# Mutating a minibinder against transcription elongation factor GreA

The target is transcription elongation factor GreA from Candidatus Colwellbacteria bacterium.

Target sequence: MAKEVKEYLTIEKKKELELELNNLKTVRRKEIADAIEWSKSLGDLAENAEYSQAREDQARCEARIGELETILQNAIITNSNESRNGVSVGSVVVVNNMESEEINTFTIVGSEEVDLDSGKISNESPLGSALLGKNEGDTVTFMAPKGQVNYKIKKIN

Starting binder sequence: QPGRTYDLRKEEDREEAFEQIIMSYPPSFWRNVTFEEFARKMGRLRFPEIDEEEKRRIFRELYRKMKEYMAQQ

Structure prediction before any mutation:
Amino acid sequence: MAKEVKEYLTIEKKKELELELNNLKTVRRKEIADAIEWSKSLGDLAENAEYSQAREDQARCEARIGELETILQNAIITNSNESRNGVSVGSVVVVNNMESEEINTFTIVGSEEVDLDSGKISNESPLGSALLGKNEGDTVTFMAPKGQVNYKIKKIN
Amino acid sequence: QPGRTYDLRKEEDREEAFEQIIMSYPPSFWRNVTFEEFARKMGRLRFPEIDEEEKRRIFRELYRKMKEYMAQQ
């Protein structure tokens, strides 16, 4: 299927993804092949959890390689993201959970720049996509695994 | 909740960590993620004072939970 979706990356992130791709192609493939061979030595392959996991890891490794090749082929390098009106990629968004009154701060980033510890969330995630295009004072509703969540946007930087 | 620490021995904290990671990535990311990649992403969260073997066991349970959740999507 032809791919025309643009992927926005910083130069640092592009380099990081190139290193990941290289590691998957040169190191990870061999590690998985070795794991498959080791798990075969454990007996009946049809009921061998280690073999099943290793085969799954192999499939995921190849899928990740293809994904990275596509991302890097279509990448557009960005240095900054300025929001003229509302939340966009690069925005730092302060929200209030309307049920708990907890204040949270999220940074909207491309999916390859997600960082859970610093609050960087994907623009394509349930939360990130719900925030895109919204303005200060807007109420944002999205579905989380435990139910509906309502945030109010307090500030967009 | 960014910057927060989680005690994986507590069910409430496991549920909150699970929510954090699920809400931060696109659904398509989860369809193709390996356990090792999932564990690496989970490791970005802060889990003080837990044995590494127990941590990986809990991560495998959360990985299975994530795959079940995505299958019901």

All structures and binding outcomes here are computed rather than measured.

## V33Q

Per the model, V33Q probably leaves recognition of the target intact. The valine, in a binder loop, makes no lasting contact, and glutamine only grazes target R60 and R64. The starting design remains the parent, the best design so far, against which each mutant is compared.

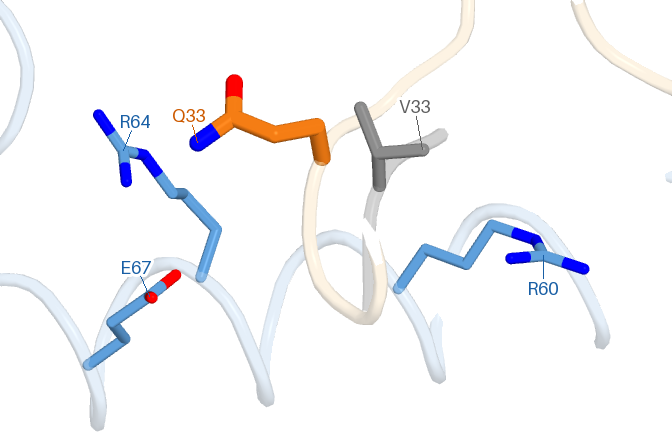
V33Q near target R60, R64 and E67, with the old side chain gray, the new one orange and target residues blue. Here and below, any dashes link polar atoms that lie close in one sampled model; a bond that most other predictions lack is treated as absent in the text.

## N32I

The predicted verdict on N32I is neutral for binding. Neither asparagine nor isoleucine engages the target steadily from this spot in the binder's second helix, so the added hydrophobic surface apparently finds no partner.

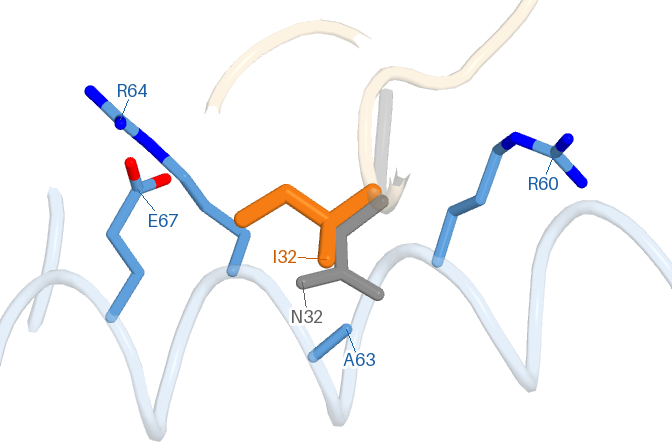
N32I with target R60, A63, R64 and E67.

## R46V

For R46V, the call is that predicted binding goes down. From a binder loop, arginine forms a salt bridge with target D117. Short, uncharged valine loses touch with the target, and new contacts at binder M23 and S24 seem not to compensate. The parent keeps R46.

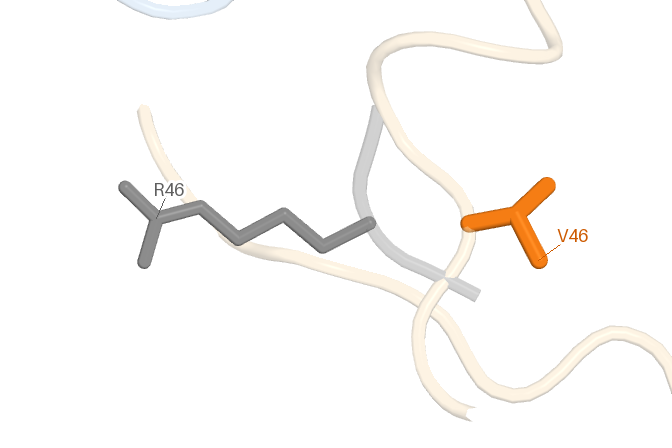
R46V, with the old binder laid onto the new pose and no target residue close enough to draw.

## M23Y

In the computational screen, M23Y is predicted to weaken binding greatly. Methionine, in the binder's first helix, rests against target F142 and A144 while its backbone hydrogen bonds to target S125. The mutant cannot be placed reliably, perhaps because a rigid ring does not fit where a flexible chain does.

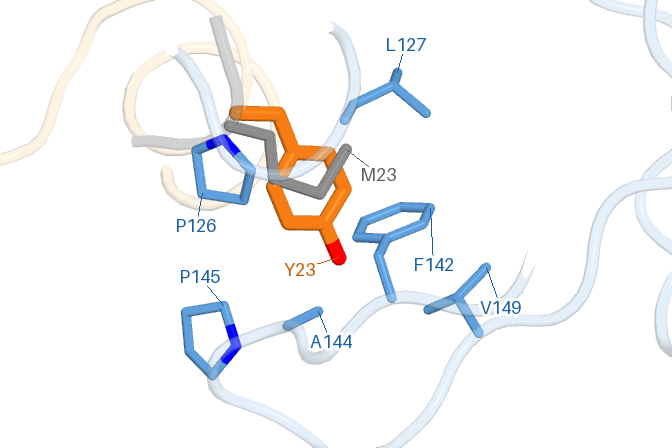
M23Y with target L127, F142, A144 and P145.

## S24P

Relative to the parent, S24P makes the predicted interaction much weaker. This first-helix serine touches target I121 and shares a backbone hydrogen bond with target S122. The mutant has no dependable pose. Proline lacks an amide hydrogen and restricts the backbone, which could disrupt both the helix and that pairing.

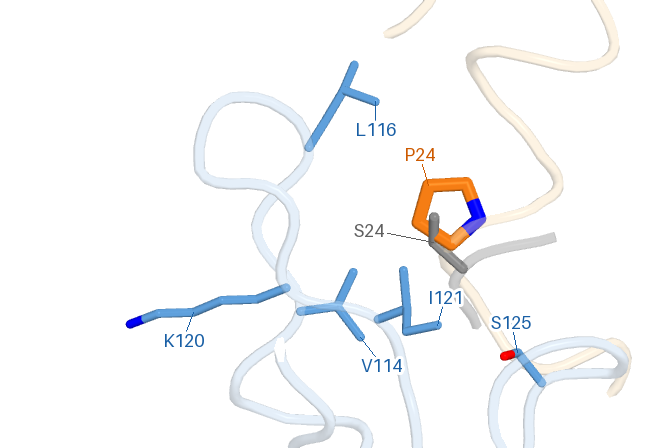
S24P with target V114, L116, I121 and S125.

## N32E

The model suggests that N32E preserves recognition of the target. Glutamate, like asparagine and isoleucine, forms no steady contact, so even a charge seems to matter little at binder position 32.

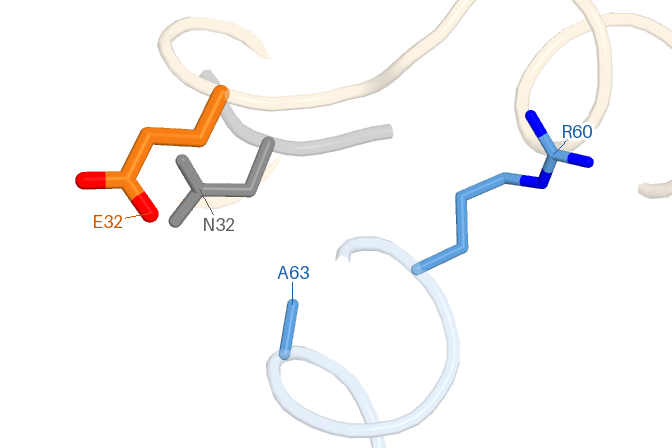
N32E with target R60 and A63.

## P26T

P26T is computed to be strongly destabilizing for binding. The proline, in a binder loop, lies against target S111 and E124, whereas the mutant's placement is uncertain. Threonine's branched, polar side chain may suit this spot poorly.

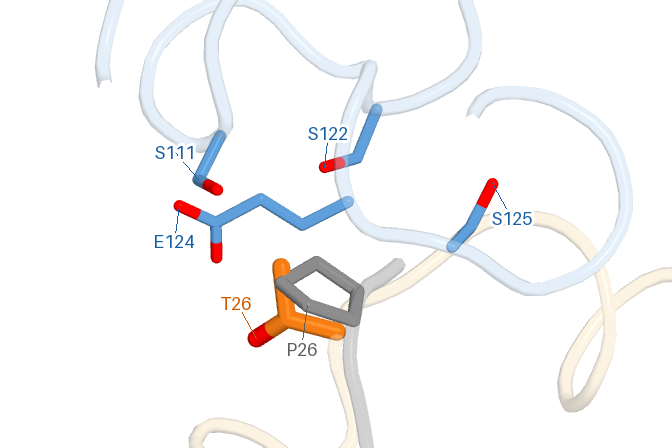
P26T with target S111, S122, E124 and S125.

## P2N+M23R

With P2N+M23R, predicted binding is sharply down. In the parent, P2 near the binder's N-terminus touches target S118 and G119, and M23 meets target F142 and A144. No trustworthy pose emerges for the mutant. Placing charged arginine on a nonpolar patch is a plausible cause, but the two mutations cannot be separated.

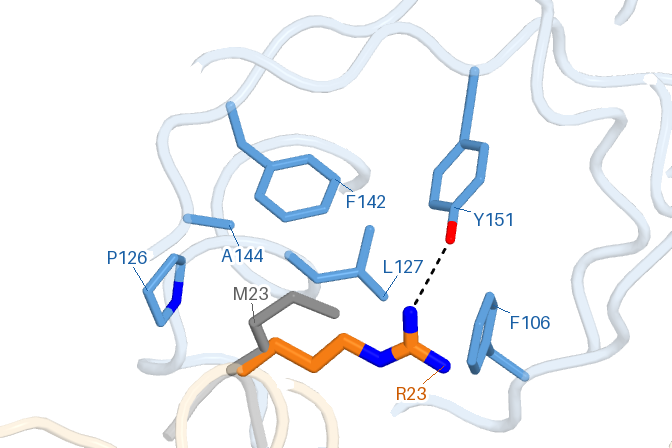
M23R with target F106, L127, F142 and A144.

## Q20W

The screen predicts that Q20W greatly strengthens binding. Glutamine, in the binder's first helix, only brushes target L116. Tryptophan nestles against target F106, L116, G119 and I121 and hydrogen bonds to the L116 backbone. Its large ring probably fills a hydrophobic hollow, with the ring NH available as a donor.

Binder P2 also gains contact with target F106, and binder M23 adds packing and a backbone hydrogen bond with target L127. This mutant becomes the parent.

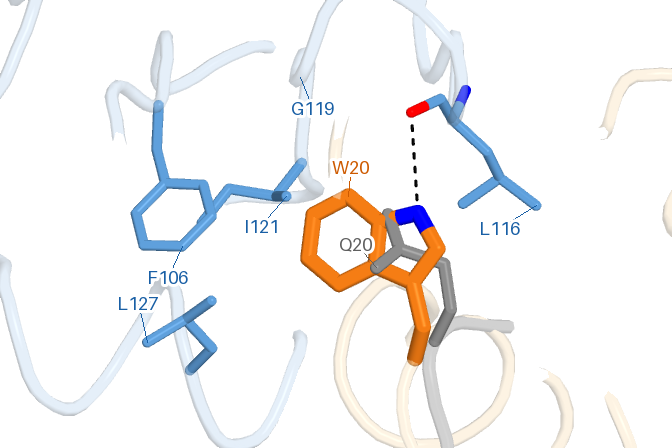
Q20W with target F106, L116, G119, I121 and L127.

## P26A

Against the new parent, P26A makes the modelled interaction neither stronger nor weaker. Proline touches target S111, S122 and E124, while alanine keeps only E124. The proline ring thus seems dispensable, and threonine's trouble may lie in its shape or polarity, although it was tested before Q20W. P26 stays.

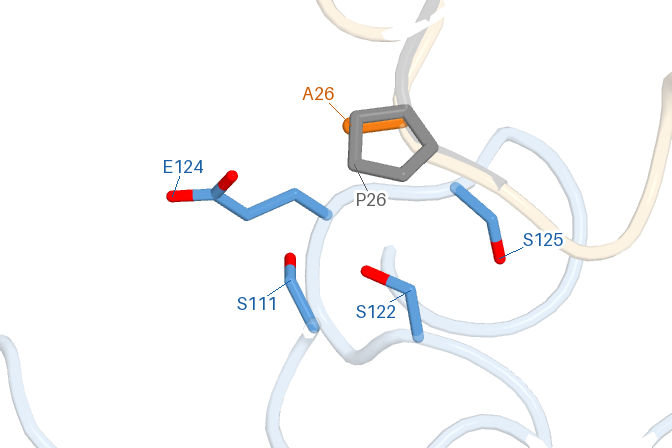
P26A with target S111, S122, E124 and S125.

## P2A+I21L

According to the model, P2A+I21L probably leaves recognition as it is. Alanine trades proline's contacts with target F106 and G119 for one with target S118. In the binder's first helix, leucine leans on target L116 just as isoleucine does. Neither mutation is carried forward.

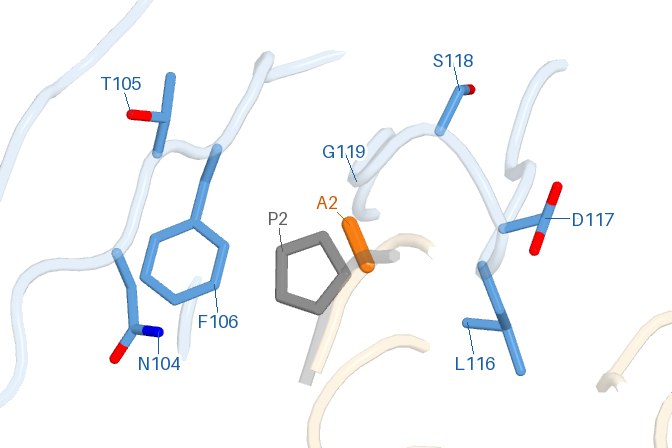
P2A with target F106, S118 and G119.

## Q1G+Y25L

The computed verdict on Q1G+Y25L is stabilizing for binding. The binder's terminal glutamine skims target E102 and N104, and glycine makes no steady contact. In the loop after the first helix, leucine retains tyrosine's packing with target V114 but gives up target L116. These lost contacts do not explain the gain, and neither mutation can be credited alone. Both enter the parent.

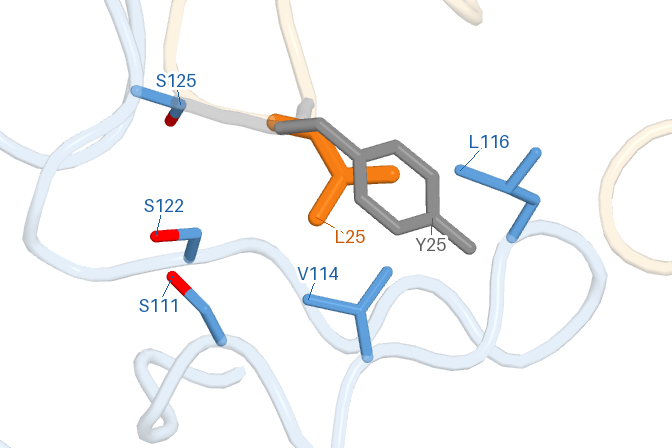
Y25L with target S111, V114 and L116.

## P26A with G1 and L25

For P26A in this parent, predicted binding is again flat. Alanine loses proline's contact with target S122 and keeps target E124, reinforcing the idea that a small side chain suffices. The parent is unchanged.

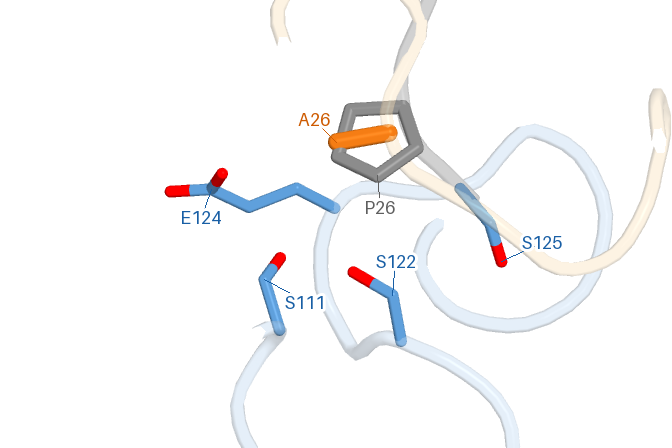
P26A with target S111, S122, E124 and S125.

## S24Y

In the screen, S24Y is predicted to weaken binding severely. Tyrosine keeps serine's contacts with target I121 and S122, spreads across target V114, D115, L116, G119 and K120, and hydrogen bonds to the L116 backbone. Meanwhile, binder W20 loses its own hydrogen bond to that backbone and its packing with target L116 and G119. The two rings apparently compete for one hollow, so a residue's new contacts must be weighed against its neighbors' losses.

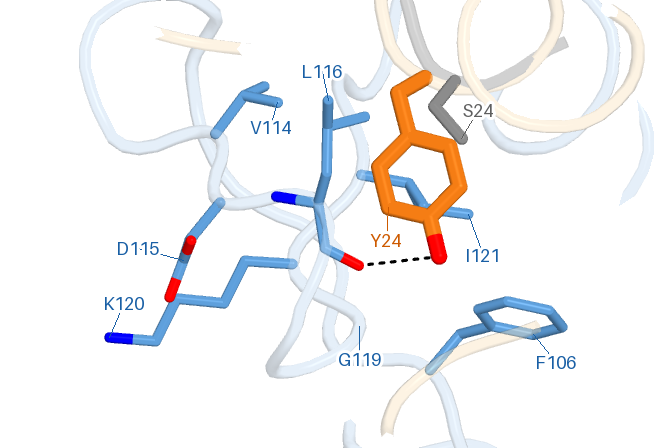
S24Y with target V114, D115, L116, G119 and I121.

## S24A

Compared with the parent, S24A leaves the predicted interaction about as strong. Alanine preserves both the packing with target I121 and the backbone hydrogen bond to target S122. Taken with proline and tyrosine, this suggests that the position needs small size and an ordinary backbone more than a hydroxyl. S24 stays.

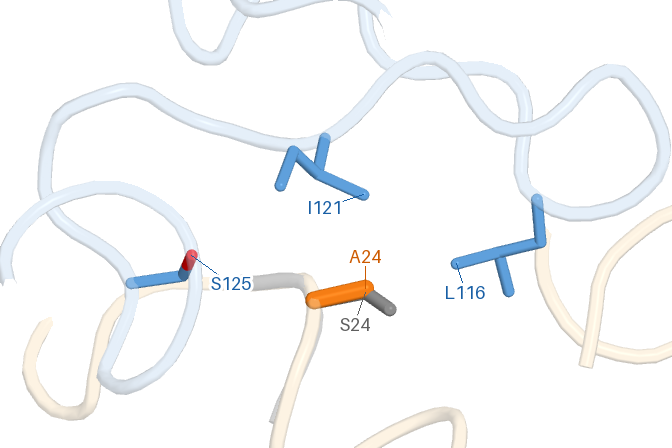
S24A with target L116, I121 and S125.

## L25Y+G43S

Per the model, L25Y+G43S probably has little effect on recognition. Tyrosine regains target L116 alongside V114, while position 43, in the binder's third helix, has no steady contact as glycine or serine. This hints that Q1G mattered in the earlier gain, though G43S clouds the comparison. Neither mutation is kept.

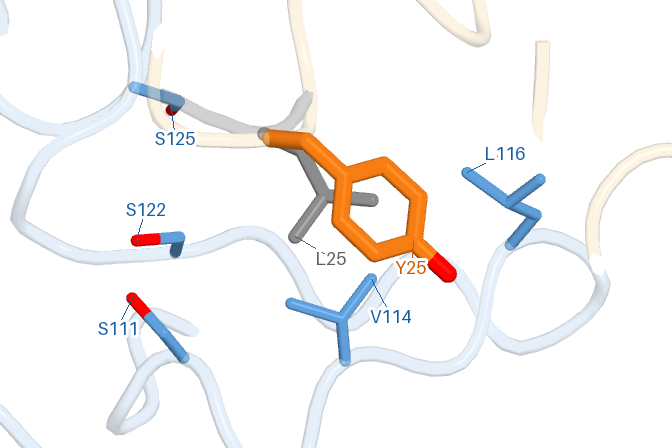
L25Y with target S111, V114 and L116.

## L25H+P26A

L25H+P26A is computed to be neutral for binding. Histidine reaches target L116 as well as V114, alanine again keeps only target E124, and binder M23 picks up target Y151. Position 25 appears to accept rings and aliphatic chains alike. The parent stands.

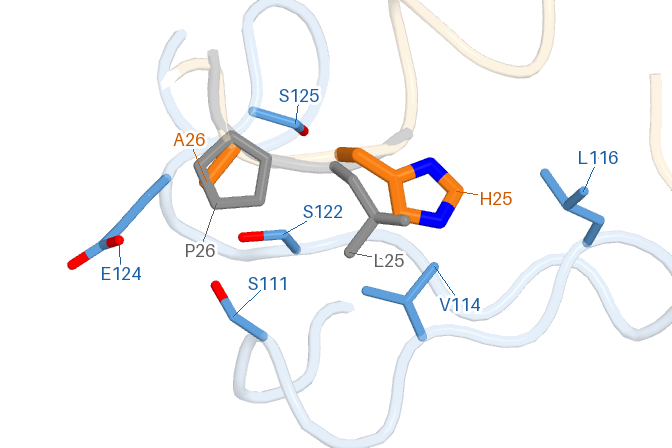
L25H+P26A with target V114, L116, S122 and E124, with the old binder laid onto the new pose.

## I21A

The call for I21A is that predicted binding goes up. Isoleucine presses against target L116, which alanine hardly reaches. Elsewhere, binder E15 gains a salt bridge with target K146, and binder K41 hydrogen bonds to the backbone of target V114. Removing bulk may let the binder settle differently, which similarly sized leucine would not allow, and alanine also favors helices. This mutant becomes the parent.

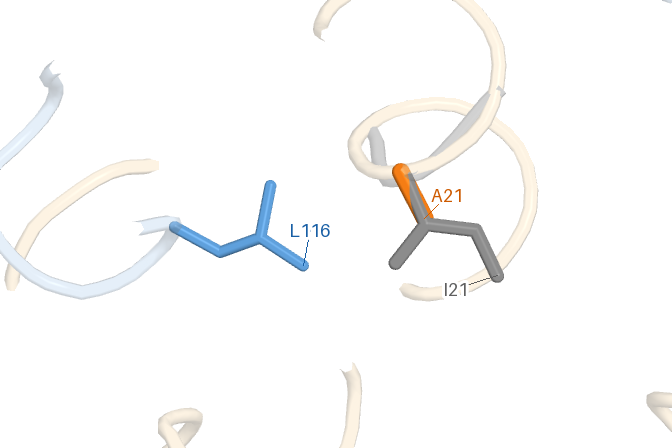
I21A with target L116, with the old binder laid onto the new pose.

## The resulting design

The best design carries Q1G+Q20W+I21A+Y25L. It is predicted to bind far more strongly than the starting design, with a confidently modelled interface.

Final binder sequence: GPGRTYDLRKEEDREEAFEWAIMSLPPSFWRNVTFEEFARKMGRLRFPEIDEEEKRRIFRELYRKMKEYMAQQ

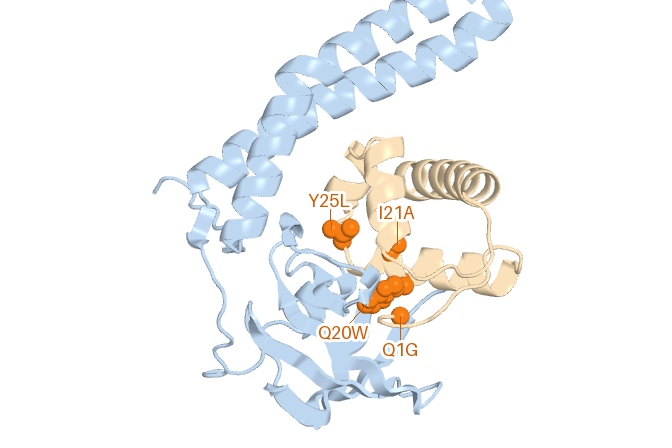
The final complex, with the target pale blue, the binder pale orange and side chains that differ from the start as orange spheres.

## What this target wants from a binder

The predictions favor an interface centered on the binder's first helix. Position 20 is best served by tryptophan, which covers target F106, L116, G119 and I121 and hydrogen bonds to the L116 backbone. Position 23 favors flexible, nonpolar methionine against target L127 and F142. Position 24 needs serine or alanine, with its backbone paired to target S122, and position 21 does best with small alanine.

Around this core, the models favor keeping arginine at binder position 46 for target D117. Binder E15 and R44 also form salt bridges, with target K146 and D115 respectively, and binder F18, I22 and Y69 pack against target P145, though none of these was mutated. Position 25 accepts leucine, tyrosine or histidine against target V114, and position 26 accepts proline or alanine. The changes tried at 32 and 33 make little predicted difference.

The predictions argue against tyrosine at 23, proline or a bulky ring at 24, threonine at 26 and losing the salt bridge at 46. Arginine at 23 is also suspect, although it was tested only alongside P2N.